Engineer: The target is the flagellar protein FlgN from Nocardioidaceae: MVDTADMDKLSQVLWREREMLEALAYRLEVERLVLASGRTRWLVNATRDIEDLLDDLRATEVLRAAAADEAAAILGLTPNPSLAALAEAAPDPWHGILRDHRDALVAIARDIAETSEEAKGLLTAGYRSARETLLAIGGTTTASYTHAGTVVADAPRHHLLDRSL

The starting minibinder is: MKKDLKKLAKEFVEFVKEFAEDFDDEYSEEIIEQAEELAELFKELFDIFDDDELKEEIFEEFMAMMALAPLLAKIENNFTRKFLK

In silico complex, binder last:
């Protein structure tokens, strides 16, 4: 005797959230590959894509929270339920449907966490490379400036700021 | 203003601090320290160079790299922790 309209609404929002999280996982993998290539110029576009997706996910999470609270009320649960609690309280077929959603969301979240950890490592390496580059430029440029006050054109580091490196 | 790269570096550090301070963990502290160090190097270095276009390009490349760090922290704290707990 469970109202199927509220359960259908919850399931539709969960499907949308799964699709968006899979898109996030993909775009984060793109960021990781761009970082690994050392081609930081491409990061702006990939970062913007992720920011846009996170905004959409935030909006979808509001819809999910509302749908989850409606489902909780029907199932005799307190507001702000976990998806696991909703699945356990729900009768068939919703018990199986909600468990499948939860299992998929958990699997996608693990993929995202794993890729994020790899990206953090590459970002640390990129920071170290940037620091070394700036220090090398400073040493070369400072020495040239101190010696002549005008002899900057003989500094090889000006060429190393060329993007071909 | 686009010709005042010292001001831009300071604003970048403030942006990173405000974003990272929402996430009280070791990664957030590391991001802040790294952003502060790079900003100081930019300030010291960029008084010496005359080529504003090149300085802006270098600054934008490092900004793009460091902007990913708070985004990763946001993903971890808001989404992965939620579904993995």
């Amino acid at each position: 005797m469970v109202d199927t309209a509220d359960m259908d609404k919850l399931s539709q929002v969960l499907w949308r959230e799964r699709e968006m999280l899979e898109a996030l996982a993909y775009r984060l993998e793109v960021e990781r590959l761009v970082l690994a290539s050392g081609r930081t110029r491409w990061l702006v576009n990939a970062t913007r894509d992720i920011e846009d997706l996170l905004d959409d996910l935030r909006a979808t999470e509001v819809l999910r929270a509302a749908a989850a609270d409606e489902a909780a009320a029907i199932l005799g649960l307190t507001p702000n339920p976990s998806l696991a609690a909703l699945a356990e309280a729900a009768p068939d077929p919703w018990h199986g449907i909600l468990r499948d959603h939860r299992d998929a969301l958990v699997a996608i979240a693990r993929d995202i966490a794993e890729t994020s950890e790899e990206a953090k490592g590459l970002l640390t390496a990129g920071y170290r490379s940037a620091r070394e580059t700036l220090l090398a430029i400073g040493g070369t440029t400072t020495a040239s400036y101190t010696h002549a006050g005008t002899v900057v054109a003989d500094a090889p580091r000006h060429h190393l700021l060329d993007r071909s490196l | 203003m686009k010709k005042d790269l010292k001001k831009l570096a300071k604003e970048f550090v403030e942006f990173v601090k405000e974003f990272a301070e929402d996430f009280d963990d070791e990664y957030s502290e590391e991001i802040i320290e790294q952003a502060e160090e790079l900003a100081e190097l930019f300030k010291e270095l960029f008084d010496i160079f005359d080529d504003d276009e090149l300085k802006e390009e270098i600054f934008e490349e490092f900004m793009a790299m460091m902007a990913l760090a708070p985004l990763l922290a946001k993903i971890e704290n808001n989404f992965t922790r939620k579904f993995l707990k």

All structures and changes in binding here are predictions, not measurements.

What do the binder replacements L41K and F79A do in trial 1?

Analyst: The design ranks about level with the start, which stays the running best. Binder Lys41 lies against target Arg131, Leu134 and Leu135 as leucine does, probably using its long carbon chain. Binder Phe79 contacts target Leu54, Leu57 and Glu61, whereas alanine only grazes the surface, so the ring may be dispensable here.

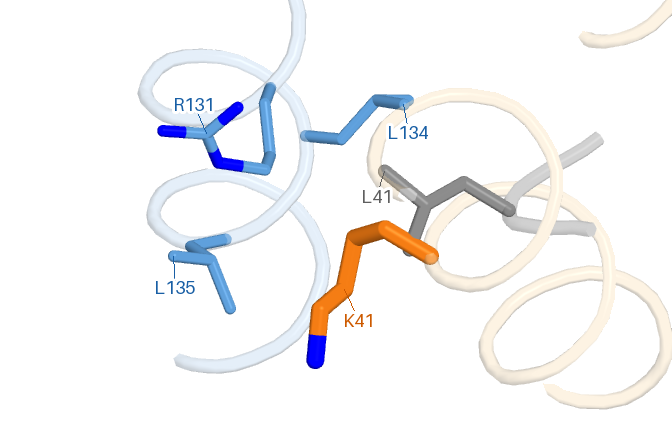
L41K is shown with the old side chain gray, the new one orange, and target Arg131, Leu134 and Leu135 blue. In every panel, a dashed line is a polar contact in that particular model; the discussion ignores those that don't recur across predictions.

Engineer: What about L38K with M65Y in trial 2?

Analyst: It ranks lower and is dropped. In the running best, binder Leu38 meets target Tyr127, Ala130 and Arg131, and binder Met65 meets target Gly126 and Tyr127. The variant cannot be placed reliably, so a buried charge or a crowded ring is only a possible explanation.

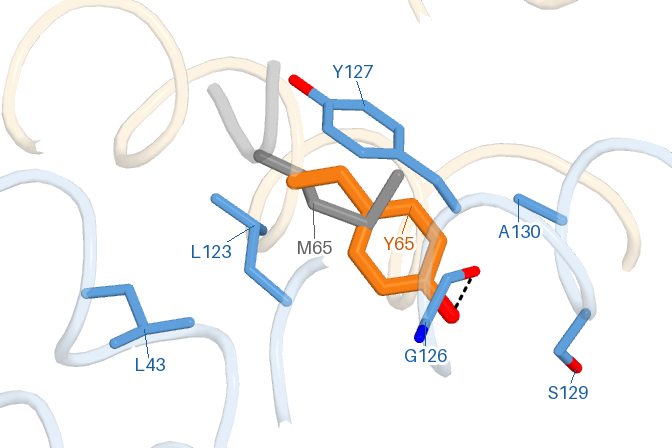
M65Y is shown with target Leu123, Gly126, Tyr127 and Ala130.

Engineer: How do M65Q and F79T fare in trial 3?

Analyst: The ranking is essentially unchanged, so the start stays. Binder residue 65 trades target Gly126 and Tyr127 for Leu35, and binder Thr79 touches target Leu21 instead of phenylalanine's partners. Other contacts also come and go, perhaps balancing out.

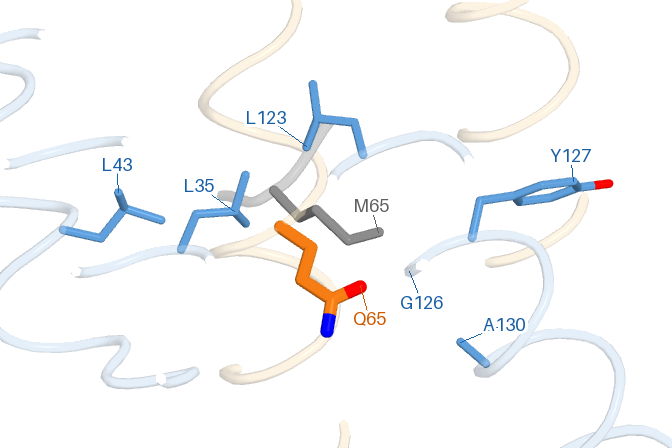
M65Q is shown with target Leu35, Gly126 and Tyr127.

Engineer: And E37R with L71F in trial 4?

Analyst: These are predicted to impair binding, and neither is kept. Binder Glu37 hydrogen-bonds to target Tyr127 and forms a salt bridge with Arg131, while binder Leu71 rests against target Thr47, Ile50, Glu51 and Leu54. Arginine might repel Arg131, or phenylalanine might be too bulky, but the variant's placement is too uncertain to tell.

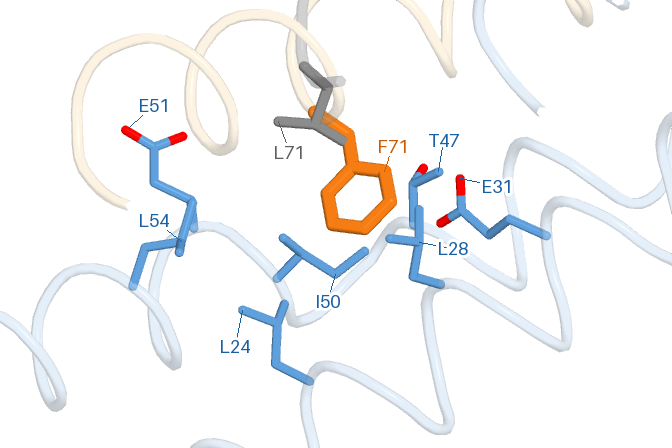
L71F is shown with target Thr47, Ile50, Glu51 and Leu54.

Engineer: Trial 5 pairs Y27M with E57Y. What happens?

Analyst: The pair ranks lower, leaving the start in place. Binder Tyr27 leans on target Lys120, and binder Glu57 forms a salt bridge with target Arg163. Tyrosine cannot supply that negative charge, which may matter, though there is no dependable model of the new contacts.

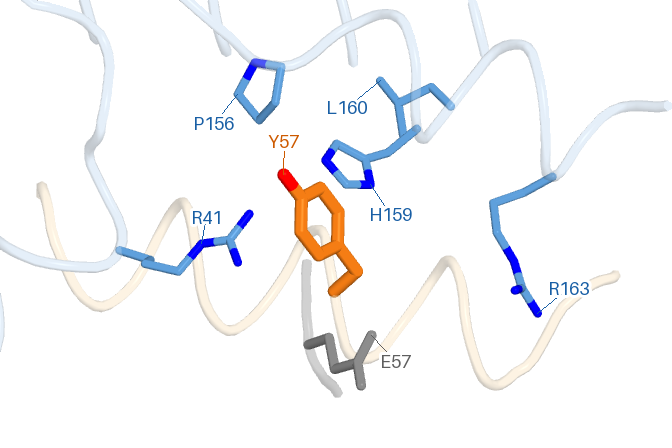
E57Y is shown with target His159, Leu160 and Arg163.

Engineer: What comes of E76D and F79Y in trial 6?

Analyst: This design ranks higher and becomes the running best. Binder Asp76 keeps the salt bridge to target Lys120 and adds a hydrogen bond to Ser116, though it remains near the target's like-charged Glu117. Binder Tyr79 retains target Leu54, Leu57 and Glu61 and adds Leu21. The shorter acid may fit its polar neighbours better, but either replacement could be responsible.

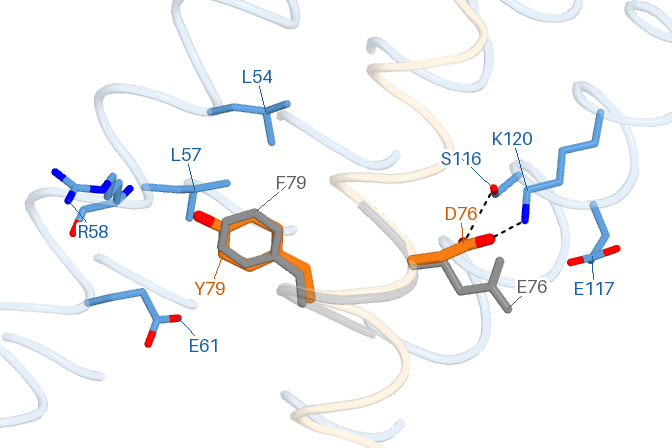
F79Y and E76D are shown with target Leu54, Leu57, Glu61, Ser116, Glu117 and Lys120.

Engineer: What about Q34D with Y79F in trial 7?

Analyst: It ranks far lower and is discarded. In the running best, binder Gln34 lies against target Tyr127, and binder Tyr79 reaches target Leu21; the variant has no trustworthy placement. A short, charged aspartate may suit Tyr127's ring poorly, but its effect cannot be separated from that of restoring phenylalanine.

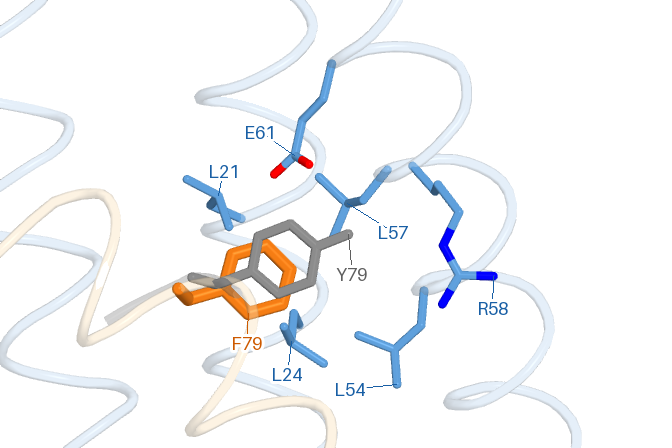
Y79F is shown with target Leu21, Leu54, Leu57 and Glu61.

Engineer: How do L68F and T80V fare in trial 8?

Analyst: They are predicted to improve binding, and both carry forward. Binder Leu68 touches target Glu31 and Leu123, while phenylalanine also reaches Leu28, Leu35, Ile50 and Ala119, apparently filling a largely hydrophobic hollow between helices. Binder Val80 keeps threonine's contacts with target Ile112 and Ala113, nonpolar partners that may prefer a methyl to a hydroxyl.

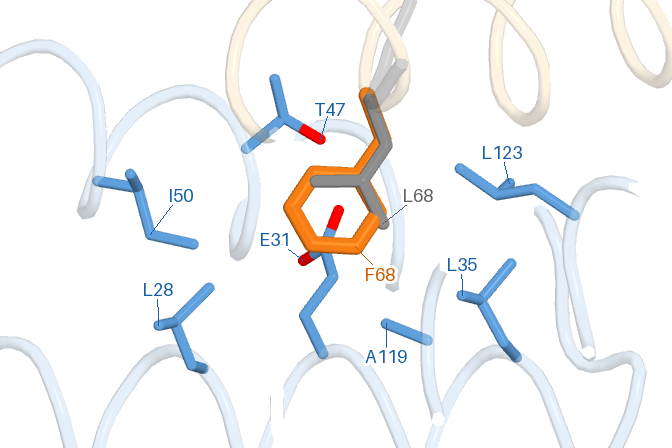
L68F is shown with target Leu28, Glu31, Leu35, Ile50, Ala119 and Leu123.

Engineer: And E61W with D76Q in trial 9?

Analyst: That design ranks far lower, so the running best stands. Binder residue 61 leaves target Thr40 for Leu123, Gly126, Tyr127 and Leu160. Binder Gln76 loses the hydrogen bond to target Ser116 and the salt bridge to Lys120, and binder Leu41 loses target Arg131 and Leu134. Tryptophan's new contacts seem not to repay these losses, and its bulk may cause some of them.

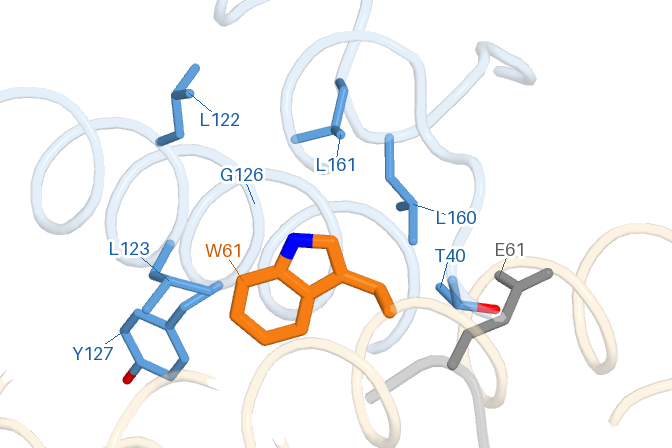
E61W is shown with target Thr40, Leu123, Gly126, Tyr127 and Leu160.

Engineer: Trial 10 combines D51N and L72A. What happens?

Analyst: Binding is predicted to be greatly impaired, and neither is retained. Binder Leu72 nestles among target Ser116, Ala119, Lys120 and Leu123, but alanine reaches only Lys120. Binder Phe68 also loses target Leu35 and Leu123. Binder loop residue 51 makes no lasting target contact in either form, so a gap at 72 is the likelier cause, though unproven.

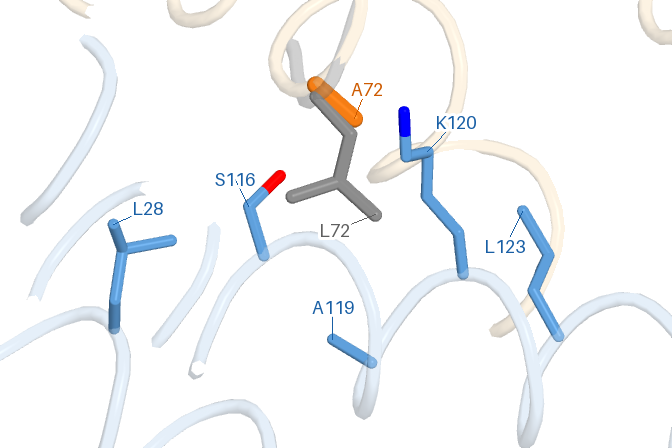
L72A is shown with target Ser116, Ala119, Lys120 and Leu123.

Engineer: What do L71I and K74Y do in trial 11?

Analyst: They rank higher, giving a new running best. Binder Lys74 only brushes target Leu54, whereas tyrosine rests against it and hydrogen-bonds to target Arg58. Binder Ile71 keeps target Glu51 but gives up Thr47 and Ile50, and binder Leu84 gains target Val106. A neutral ring with a hydroxyl plausibly suits the leucine and arginine better than lysine does, though its contribution is not isolated.

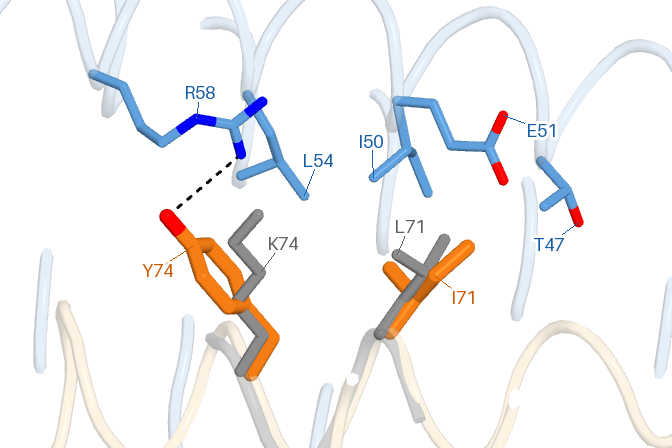
L71I and K74Y are shown with target Thr47, Ile50, Glu51, Leu54 and Arg58.

Engineer: What about Q34W with I58L in trial 12?

Analyst: The pair is predicted to improve binding and joins the running best. Binder Gln34 contacts only target Tyr127, while tryptophan spans Leu123, Thr124 and Tyr127. Binder residue 58 goes from no consistent contact to a faint one with target Ile137. The broad ring's extra coverage is the more apparent explanation, but Leu58 may contribute.

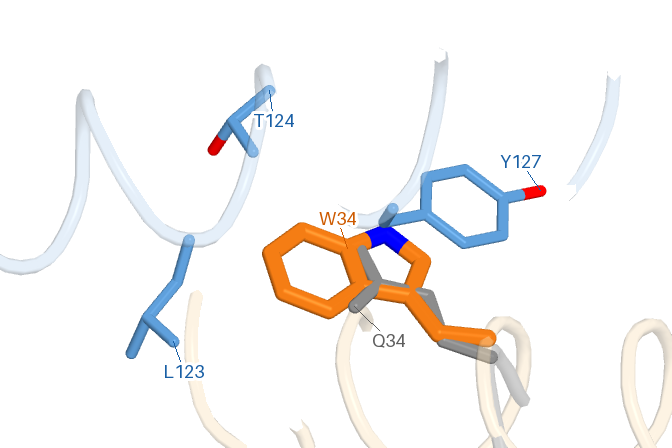
Q34W is shown with target Leu123, Thr124 and Tyr127.

Engineer: How do W34A and A69G fare in trial 13?

Analyst: They rank far lower and are set aside. Binder Ala34 keeps target Tyr127 but loses Leu123 and Thr124. Binder Gly69, like the alanine it replaces, only skims the target. Lost coverage could be to blame, as could glycine's tendency to loosen a helix.

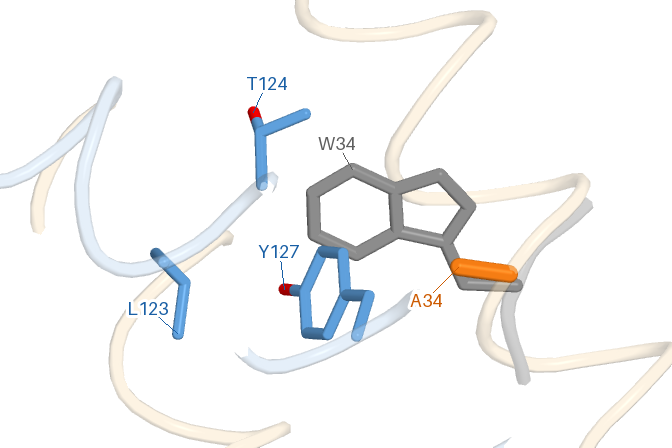
W34A is shown with target Leu123, Thr124 and Tyr127.

Engineer: And Y27F with E60S in trial 14?

Analyst: It ranks about the same, and the running best is unchanged. Either ring at binder position 27 lies against target Lys120, suggesting the hydroxyl adds little. Binder residue 60 has no persistent target partner as glutamate or serine.

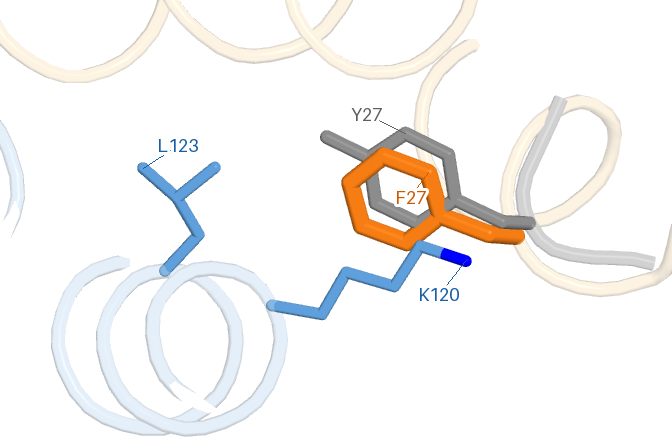
Y27F is shown with target Lys120 and Leu123.

Engineer: What comes of F49M and A69V in trial 15?

Analyst: They are predicted to impair binding severely, so neither stays. Binder residue 49 still contacts target Ile137, and binder residue 69 still grazes target Leu123, so their own contacts do not explain it. Binder Phe62, however, loses target Ala130, Thr133 and Leu134, which suggests an indirect shift in packing.

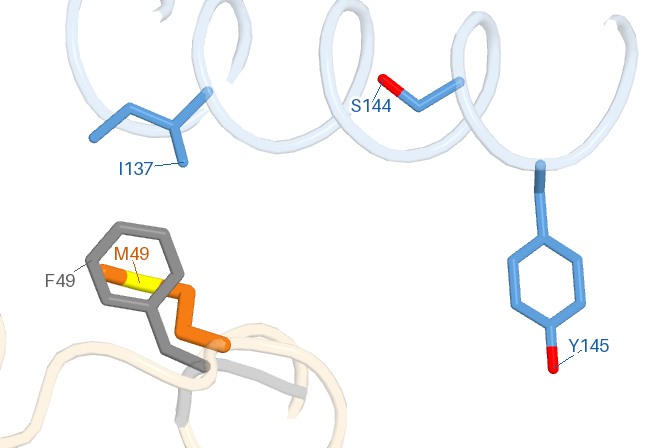
F49M is shown with target Ile137, Ser144 and Tyr145.

Engineer: Which design is best overall?

Analyst: The one from trial 12, which ranks far higher than the start and has a confidently predicted interface. It carries Q34W, I58L, L68F, L71I, K74Y, E76D, F79Y and T80V.

Its sequence is: MKKDLKKLAKEFVEFVKEFAEDFDDEYSEEIIEWAEELAELFKELFDIFDDDELKEELFEEFMAMMAFAPILAYIDNNYVRKFLK

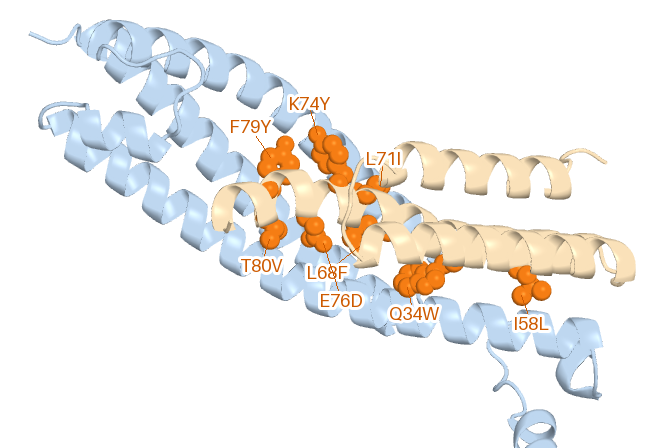
The final complex is shown with the target pale blue, the binder pale orange, and side chains that differ from the start as orange spheres.

Engineer: What does this target want from a binder?

Analyst: The predictions favor broad hydrophobic coverage with a few well-matched polar groups, although paired replacements leave each position's share uncertain.

On the binder's third helix, they favor Phe68 in the hollow around target Leu28 and Leu35, Leu72 against target Ala119 and Lys120, and Val80 beside target Ile112. Binder Phe62, Ile75, Phe83 and Leu84 extend this nonpolar face. For polar contacts, they favor a short acid at binder position 76 for target Ser116 and Lys120, and tyrosines at binder positions 74 and 79, which hydrogen-bond to target Arg58 and Glu61 respectively in the final model.

On the binder's second helix, they favor a large aromatic at 34 over target Leu123 and Tyr127, an acid at 37 facing target Arg131, and leucine at 38. Binder positions 27, 41 and 79 appear to allow some variety.

The predictions argue against shrinking binder residues 34 or 72, placing aspartate at 34 or lysine at 38, removing the acids at 37 or 76, and exchanging the binder's Ala69 for glycine or valine. Bulk alone is not favored either, since designs with tryptophan at binder position 61, tyrosine at 65 or phenylalanine at 71 all rank lower.